What a Pacearchaeota peptidase A2 domain asks of a nanobody, one change at a time

Target, a Peptidase A2 domain-containing protein from Candidatus Pacearchaeota: MEVYEFAGDLRVMAHFILRVEELSRFVPINAIVDTGSPITLIGPLDTKKMRISKIQLKKLDGRHKPVNIGGGKIKTKIIEKSKLKFGNEFEVEMPVEIPIEDEDNPTQPSLLGVDFMLTTKAKLFFDPHKKEAYFEIED
Starting binder, a nanobody (VHH): QVQLQESGGGLVQAGGSLRLSCAASGNDLVGYGMGWYRQAPGKEREFVAGIFDSTTFLADSVKGRFTISRDNAKNTVYLQMNSLKPEDTAVYYCAAEDFEEGRLYWGQGTQVTVSS

Backbone model:
Amino acid sequence: MEVYEFAGDLRVMAHFILRVEELSRFVPINAIVDTGSPITLIGPLDTKKMRISKIQLKKLDGRHKPVNIGGGKIKTKIIEKSKLKFGNEFEVEMPVEIPIEDEDNPTQPSLLGVDFMLTTKAKLFFDPHKKEAYFEIED
Amino acid sequence: QVQLQESGGGLVQAGGSLRLSCAASGNDLVGYGMGWYRQAPGKEREFVAGIFDSTTFLADSVKGRFTISRDNAKNTVYLQMNSLKPEDTAVYYCAAEDFEEGRLYWGQGTQVTVSS
Repeated sequence: MEVYEFAGDLRVMAHFILRVEELSRFVPINAIVDTGSPITLIGPLDTKKMRISKIQLKKLDGRHKPVNIGGGKIKTKIIEKSKLKFGNEFEVEMPVEIPIEDEDNPTQPSLLGVDFMLTTKAKLFFDPHKKEAYFEIED
Repeated sequence: QVQLQESGGGLVQAGGSLRLSCAASGNDLVGYGMGWYRQAPGKEREFVAGIFDSTTFLADSVKGRFTISRDNAKNTVYLQMNSLKPEDTAVYYCAAEDFEEGRLYWGQGTQVTVSS
């Protein structure tokens, strides 16, 4: 993981490749590691890279109510089976969510949320003074 | 513009191996996502393998049998296919994607036929 300044704020960033079986694609994602988000969200700009057709989008289940991601509420569709690969050393299969496109926040970054940490049993270590961060995965 | 040329396809018996190559010209492949896709007759094109930087990704159907690699000095991506099965028979396409510009480039394809 990398720690760097984004828009004047210090961020913990994770780099992974997303693979969704239904889309027959892979997409490199740079996501903010966000303990304020209950979900892993693929932001609007990264979602465009996935090239989801209108037909594919209609087949996805949506949430009935917006999800709260720490900075606001957002309506999403759920991709139930996605593979997130972090380098060649670690991968996990888990749901991710994509926004139903919303003009109010077209630049929402991708987020690696608490659902990832629960699924992988990862512990986040973050030292902003040293600009260091990493996950420790038990078991 | 990126131009892609596949090679290394052919006829092979089940259990055999082939190595596909995808040579790029026009631009170097640094920063591109490279992938292999395949299309059998009457089926949709499906993902086989991908590589971005040094990170690789394989479809479940080929995991443990296929390996993707790249040689940046030769501007070439390879698909090593081992333990081939008749269901691997397809036209294999190389693809290059510039994720920043959103451009996707395809090769012309190379036929792989696996006989029993």

Residues are numbered sequentially along each chain as shown, so the nanobody numbers are not Kabat or IMGT numbers. The structures here are computed models, and every outcome is a predicted change in binding, not a measured one.

The site on the target is a patch of strands and loops. It has a greasy part, made by I17, F26, V27 and P28, and a strongly basic part, made by R19, R25, R51, K83 and K85. One acidic residue, E91, sits near K83.

In the starting model, CDR2 of the nanobody covered one side of this patch. Binder F52 sat against the target's I17 and P28, T55 lay over I17, K85 and G87, and F57 rested on R19, K83 and K85. The backbones of S54 and T56 hydrogen-bonded to N88, and T56 also reached K85 that way. From CDR3, F99 nestled against F26, V27 and P28, while E97 formed salt bridges with R25 and R51. The framework helped too: F47 touched R19, S24 and F26, D60 paired with K83, and K63 paired with E91 despite having K83, a like charge, close by.

Each variant below was compared with the current lead, meaning the best design up to that point.

1. The first variant was F57Y, in CDR2. F57 lay against the target's R19, K83 and K85, and the change keeps the aromatic ring while adding a hydroxyl. It was inferior to the starting design by the score, so the starting design remained the current lead. The model did not settle on a reliable placement for Y57, so there are no new contacts to read. One possible reason is that the added polar group was poorly accommodated here.

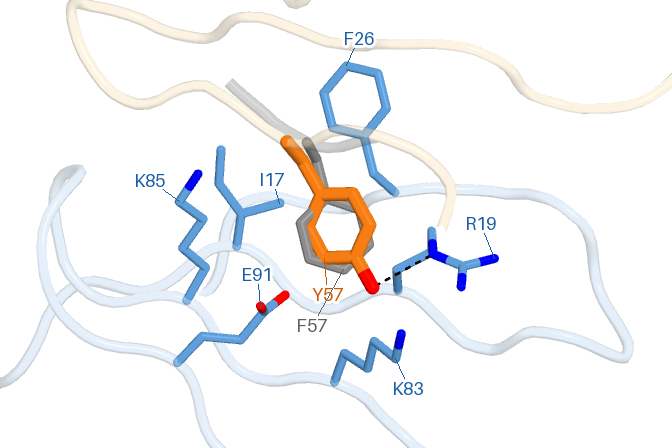
Close-up of F57Y, with the old side chain in gray, the new one in orange and the target's I17, R19, F26, K83, K85 and E91 in blue. Each close-up shows one of several predicted models, with close polar atoms joined by dashes; a bond that most other predictions lack is treated as absent in the text.

2. Next came F99Y, in CDR3. It is the same kind of change, a hydroxyl added to a ring, but at a residue surrounded by the target's F26, V27 and P28. This variant was predicted to improve binding, and F99Y was carried forward. Y99 stayed against V27 and P28, came up against K49, and its side chain hydrogen-bonded to the backbone of F26. The likely gain is that hydrogen bond, made while the ring kept much of its greasy contact.

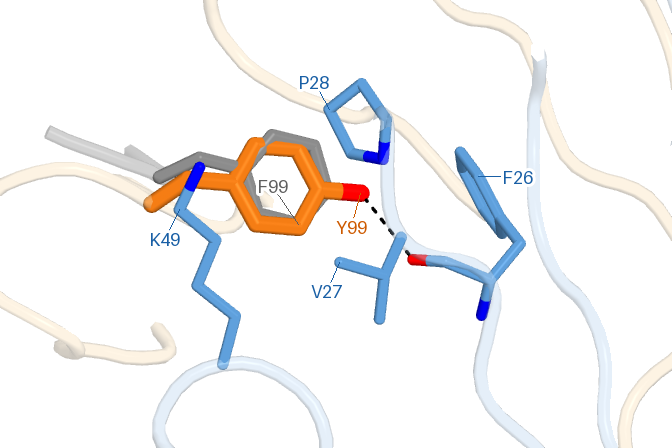
Close-up of F99Y with the target's F26, V27, P28 and K49.

3. Y99V tested the same position again, replacing the new tyrosine with a small, branched, purely greasy side chain. Y99 had been bonded to the backbone of F26 and in contact with V27, P28 and K49. The change was expected to hurt binding, and Y99 was kept. V99 touched only P28. Around it, binder F52 and E97 picked up contacts with F26 and R25, but Y37 lost its hydrogen bond to the backbone of S24, and F47 came away from S24 and F26. Valine is smaller and cannot hydrogen-bond through its side chain, which probably accounts for much of the loss.

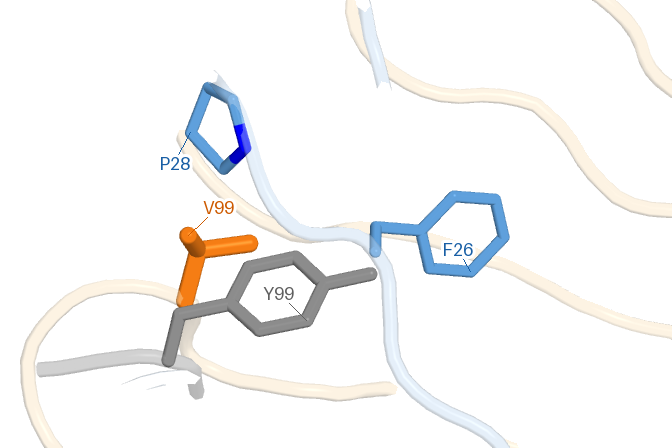
Close-up of Y99V, with the old binder laid onto the new pose, and the target's F26 and P28.

4. L104E changed a residue near the end of CDR3. L104 made only slight contact with the target's R25 and R51, and the change swaps a greasy side chain for an acidic one. The result was a predicted gain, and the current lead now carried F99Y + L104E. E104 formed salt bridges with both arginines and lay against R51, while Y99 gained contact with F26. Opposite charges offer a simple explanation: a leucine had little to offer two arginines, and a glutamate can pair with them.

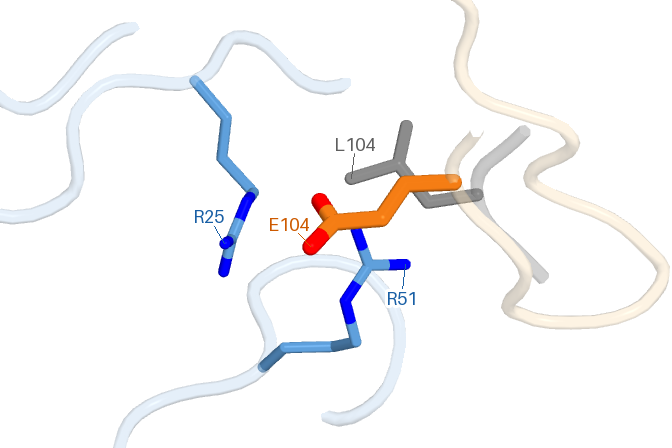
Close-up of L104E with the target's R25 and R51.

5. T55V moved back to CDR2. T55 rested on the target's I17, K85 and G87, and valine is close to threonine in size but has no hydroxyl. By the score the two were about level, so T55 stayed. V55 touched the same three residues. The side-chain hydroxyl was apparently not doing much for binding at this spot.

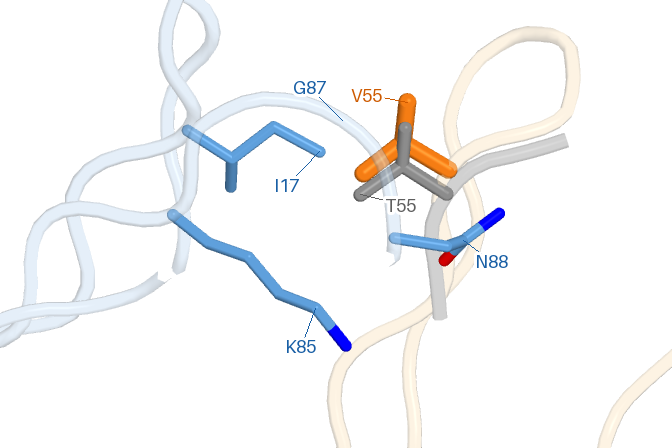
Close-up of T55V with the target's I17, K85, G87 and N88.

6. G50Q put a long, polar side chain where CDR2 had none. G50 lay at the edge of the interface, only just within reach of the target's F26. Binding was predicted to be severely impaired, and G50 was retained. The model gave no dependable position for Q50, so the contacts cannot explain the drop. A plausible guess is that there was no room for the extra bulk.

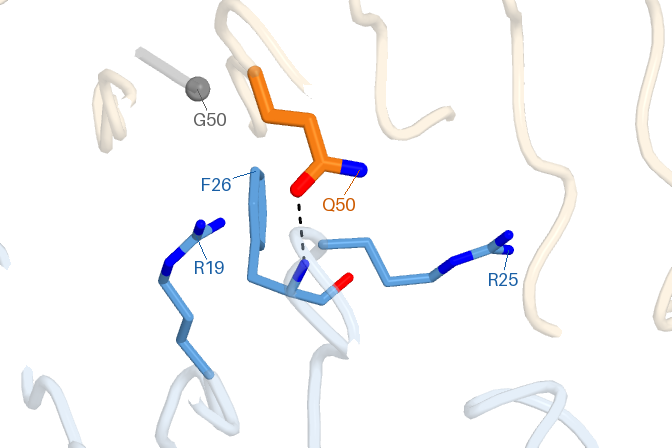
Close-up of G50Q with the target's R19, R25 and F26.

7. T55Q returned to the threonine that sat over the target's I17, K85 and G87, this time with a longer side chain ending in an amide. The variant was inferior by the score, and T55 again stayed in the lead. Q55 still met I17 and G87 but no longer K85. Since valine, which is about the size of threonine, had held level here, the extra length is the likelier problem.

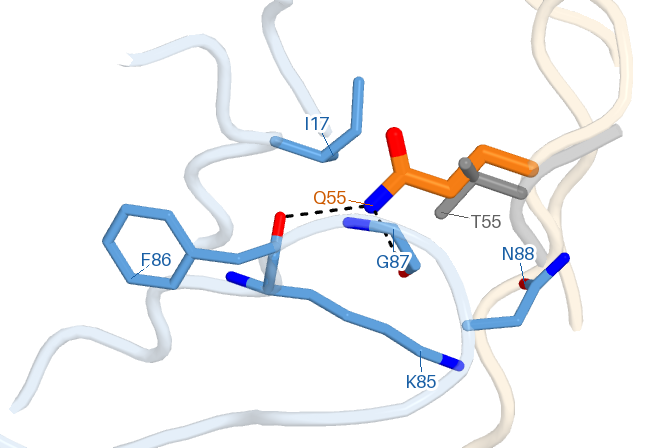
Close-up of T55Q with the target's I17, K85, F86, G87 and N88.

8. I51K changed the CDR2 residue next to G50. I51 had only marginal contact with the target's F26, and the change replaces a greasy side chain with a long, positively charged one. A large predicted loss followed, and I51 was kept. K51 had no trustworthy placement in the model, so the cause is open. A charge put where a greasy side chain had been is a reasonable suspect.

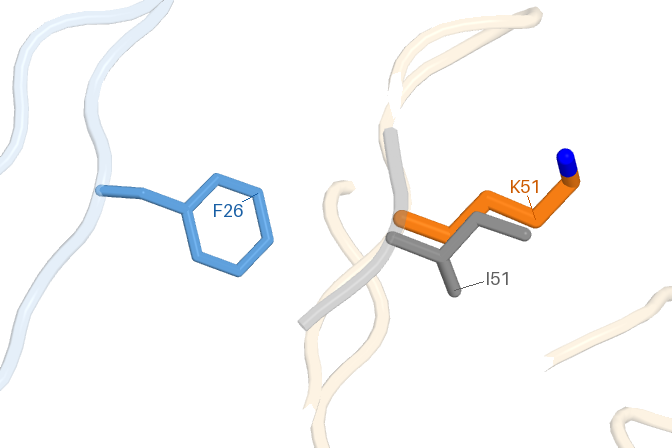
Close-up of I51K with the target's F26.

9. G50R tried position 50 once more, with a side chain both bulky and positively charged. As before, the glycine it replaced was only grazing the target's F26. This variant was expected to hurt binding badly, and the lead did not change. Again the model offered no reliable pose to interpret. Bulk could be the reason, as with glutamine, and a positive charge near a basic patch would not be expected to help.

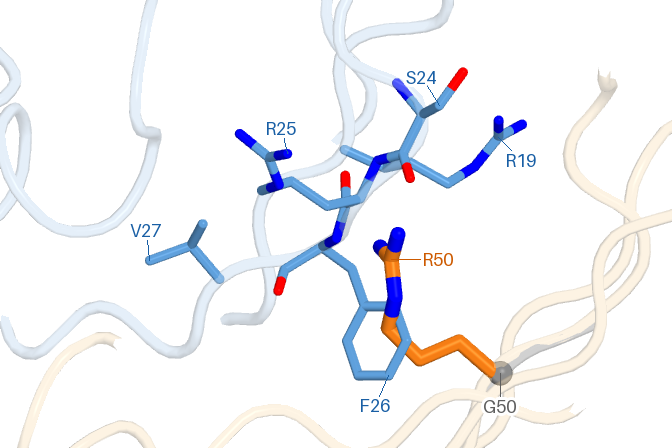
Close-up of G50R, with the variant laid onto the earlier design's pose, and the target's R19, S24, R25, F26 and V27.

10. G50A was the gentlest version of that change, adding a single methyl group to a glycine with hardly any contact beyond the target's F26. Even so, the predicted loss was large, and G50 stayed. No confident placement of A50 was available either. Since alanine, glutamine and arginine all fared far worse, position 50 seems to tolerate no side chain at all, though the models do not show why.

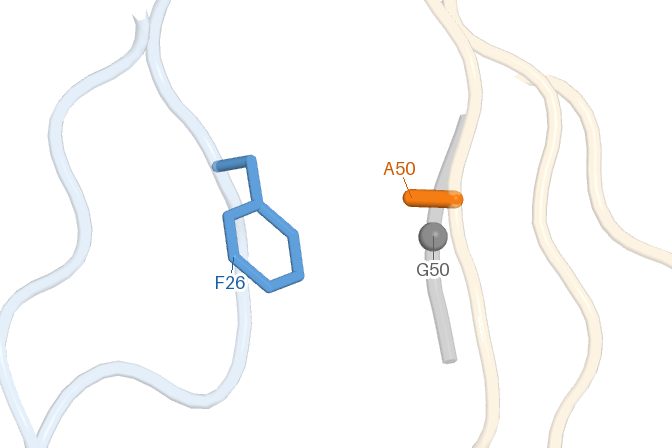
Close-up of G50A with the target's F26.

11. E97F, in CDR3, exchanged an acidic residue for a large aromatic one. E97 formed salt bridges with the target's R25 and R51, so the change gave up both. It was nonetheless superior by the score, and the lead became F99Y + L104E + E97F. F97 lay against R25 and F26, while T55 lost its contact with K85. The gain probably reflects the new aromatic contact with F26, with E104 still present to supply a negative charge near the arginines.

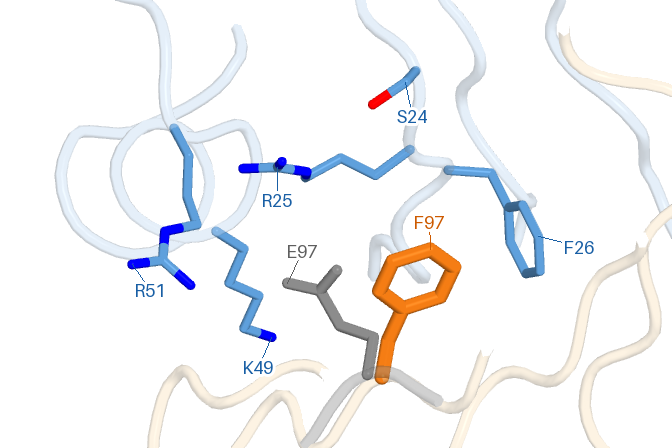
Close-up of E97F with the target's S24, R25, F26, K49 and R51.

12. F57L revisited the CDR2 phenylalanine that touched the target's R19, K83 and K85, replacing it with a smaller greasy side chain that has no ring. Binding was predicted to improve, and F57L joined the lead. L57 gave up the two lysines, kept R19, and reached I17 and F26. That suggests a greasy side chain does better here among greasy neighbors than against the charged lysines.

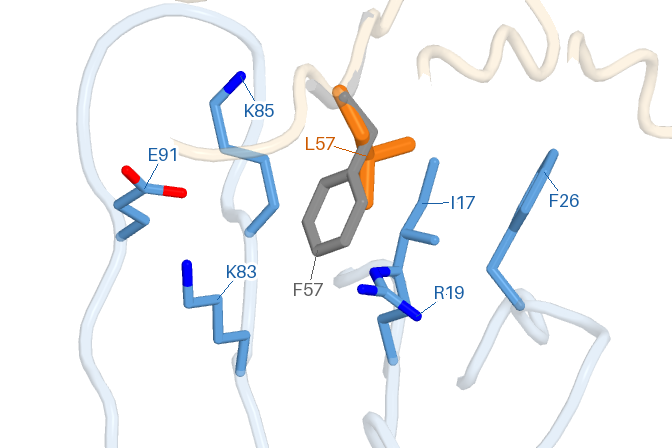
Close-up of F57L with the target's I17, R19, F26, K83, K85 and E91.

13. T55V was then repeated in the updated lead, where T55 touched the target's I17 and G87 but not K85. Once more there was no real difference in predicted binding, and threonine was kept. V55 met the same two residues, while L57 lost its contact with R19. The hydroxyl of T55 still looked dispensable.

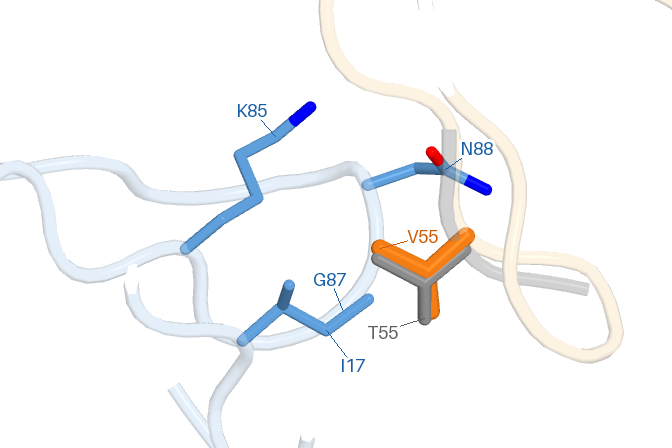
Close-up of T55V in the updated lead with the target's I17, K85, G87 and N88.

14. F52Y added a hydroxyl to the CDR2 phenylalanine resting on the target's I17 and P28. The score put it roughly even with the lead, so F52 remained. Y52 kept both contacts and made no new ones. The ring seems to be what matters here, with the hydroxyl finding no partner.

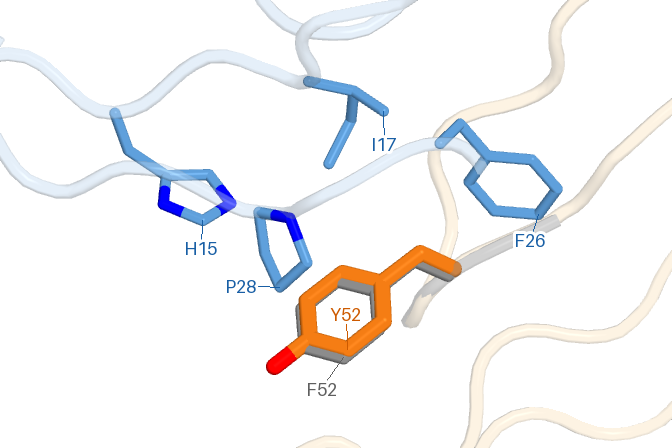
Close-up of F52Y with the target's H15, I17, F26 and P28.

15. Y99M tested the central CDR3 tyrosine against a flexible, greasy side chain without a ring. In the lead, Y99 hydrogen-bonded to the backbone of F26 and lay against the target's F26, V27 and P28. The change brought a large predicted loss, and Y99 was kept. M99 held on to P28 alone, though T55 regained K85. As with valine, the side-chain hydrogen bond and the ring were both gone, which likely explains the result.

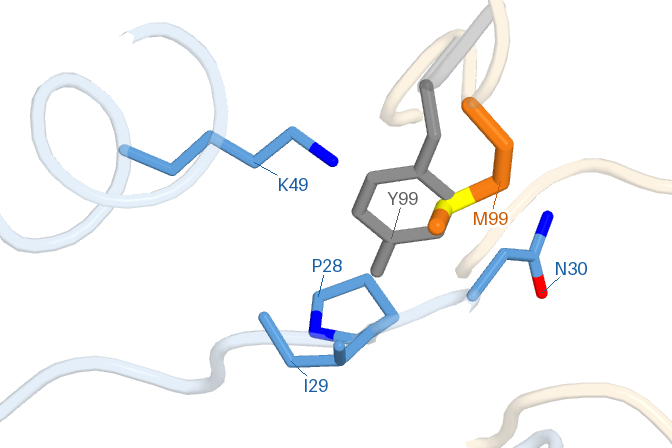
Close-up of Y99M, with the old binder laid onto the new pose, and the target's P28, I29, N30 and K49.

The best design overall therefore carried F57L + E97F + F99Y + L104E, and it was predicted to bind far better than the starting nanobody.

Final binder: QVQLQESGGGLVQAGGSLRLSCAASGNDLVGYGMGWYRQAPGKEREFVAGIFDSTTLLADSVKGRFTISRDNAKNTVYLQMNSLKPEDTAVYYCAAFDYEEGREYWGQGTQVTVSS

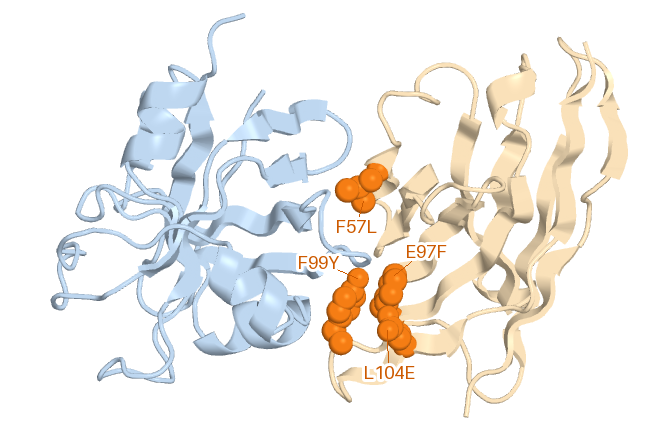
The whole final complex, with the target in pale blue, the binder in pale orange and the side chains that differ from the start shown as orange spheres.

What does this target want from a binder? The predictions favor a greasy and aromatic core over I17, F26, V27 and P28, with acidic residues at its basic edge.

Position 99 carries the most instructive contact. Tyrosine was favored over phenylalanine, valine and methionine, which points to a ring plus a side-chain hydrogen bond to the backbone of F26. Position 97 favored phenylalanine over glutamate, but only in a design that already had E104, so the swap may not pay without it. At 104, glutamate suits R25 and R51 better than leucine does.

In CDR2, position 57 favored leucine over phenylalanine, and phenylalanine over tyrosine, although the two comparisons were made in different leads. Position 52 needs its ring but appears indifferent to a hydroxyl. Position 55 accepts threonine or valine, while the longer glutamine was disfavored.

The things to avoid are any side chain at G50 and a lysine at I51. The untested contacts seem worth keeping: the backbone hydrogen bonds from S54 and T56 to N88, and the salt bridges from D60 to K83 and from K63 to E91. Their value is inferred from the models alone, since no variant changed them.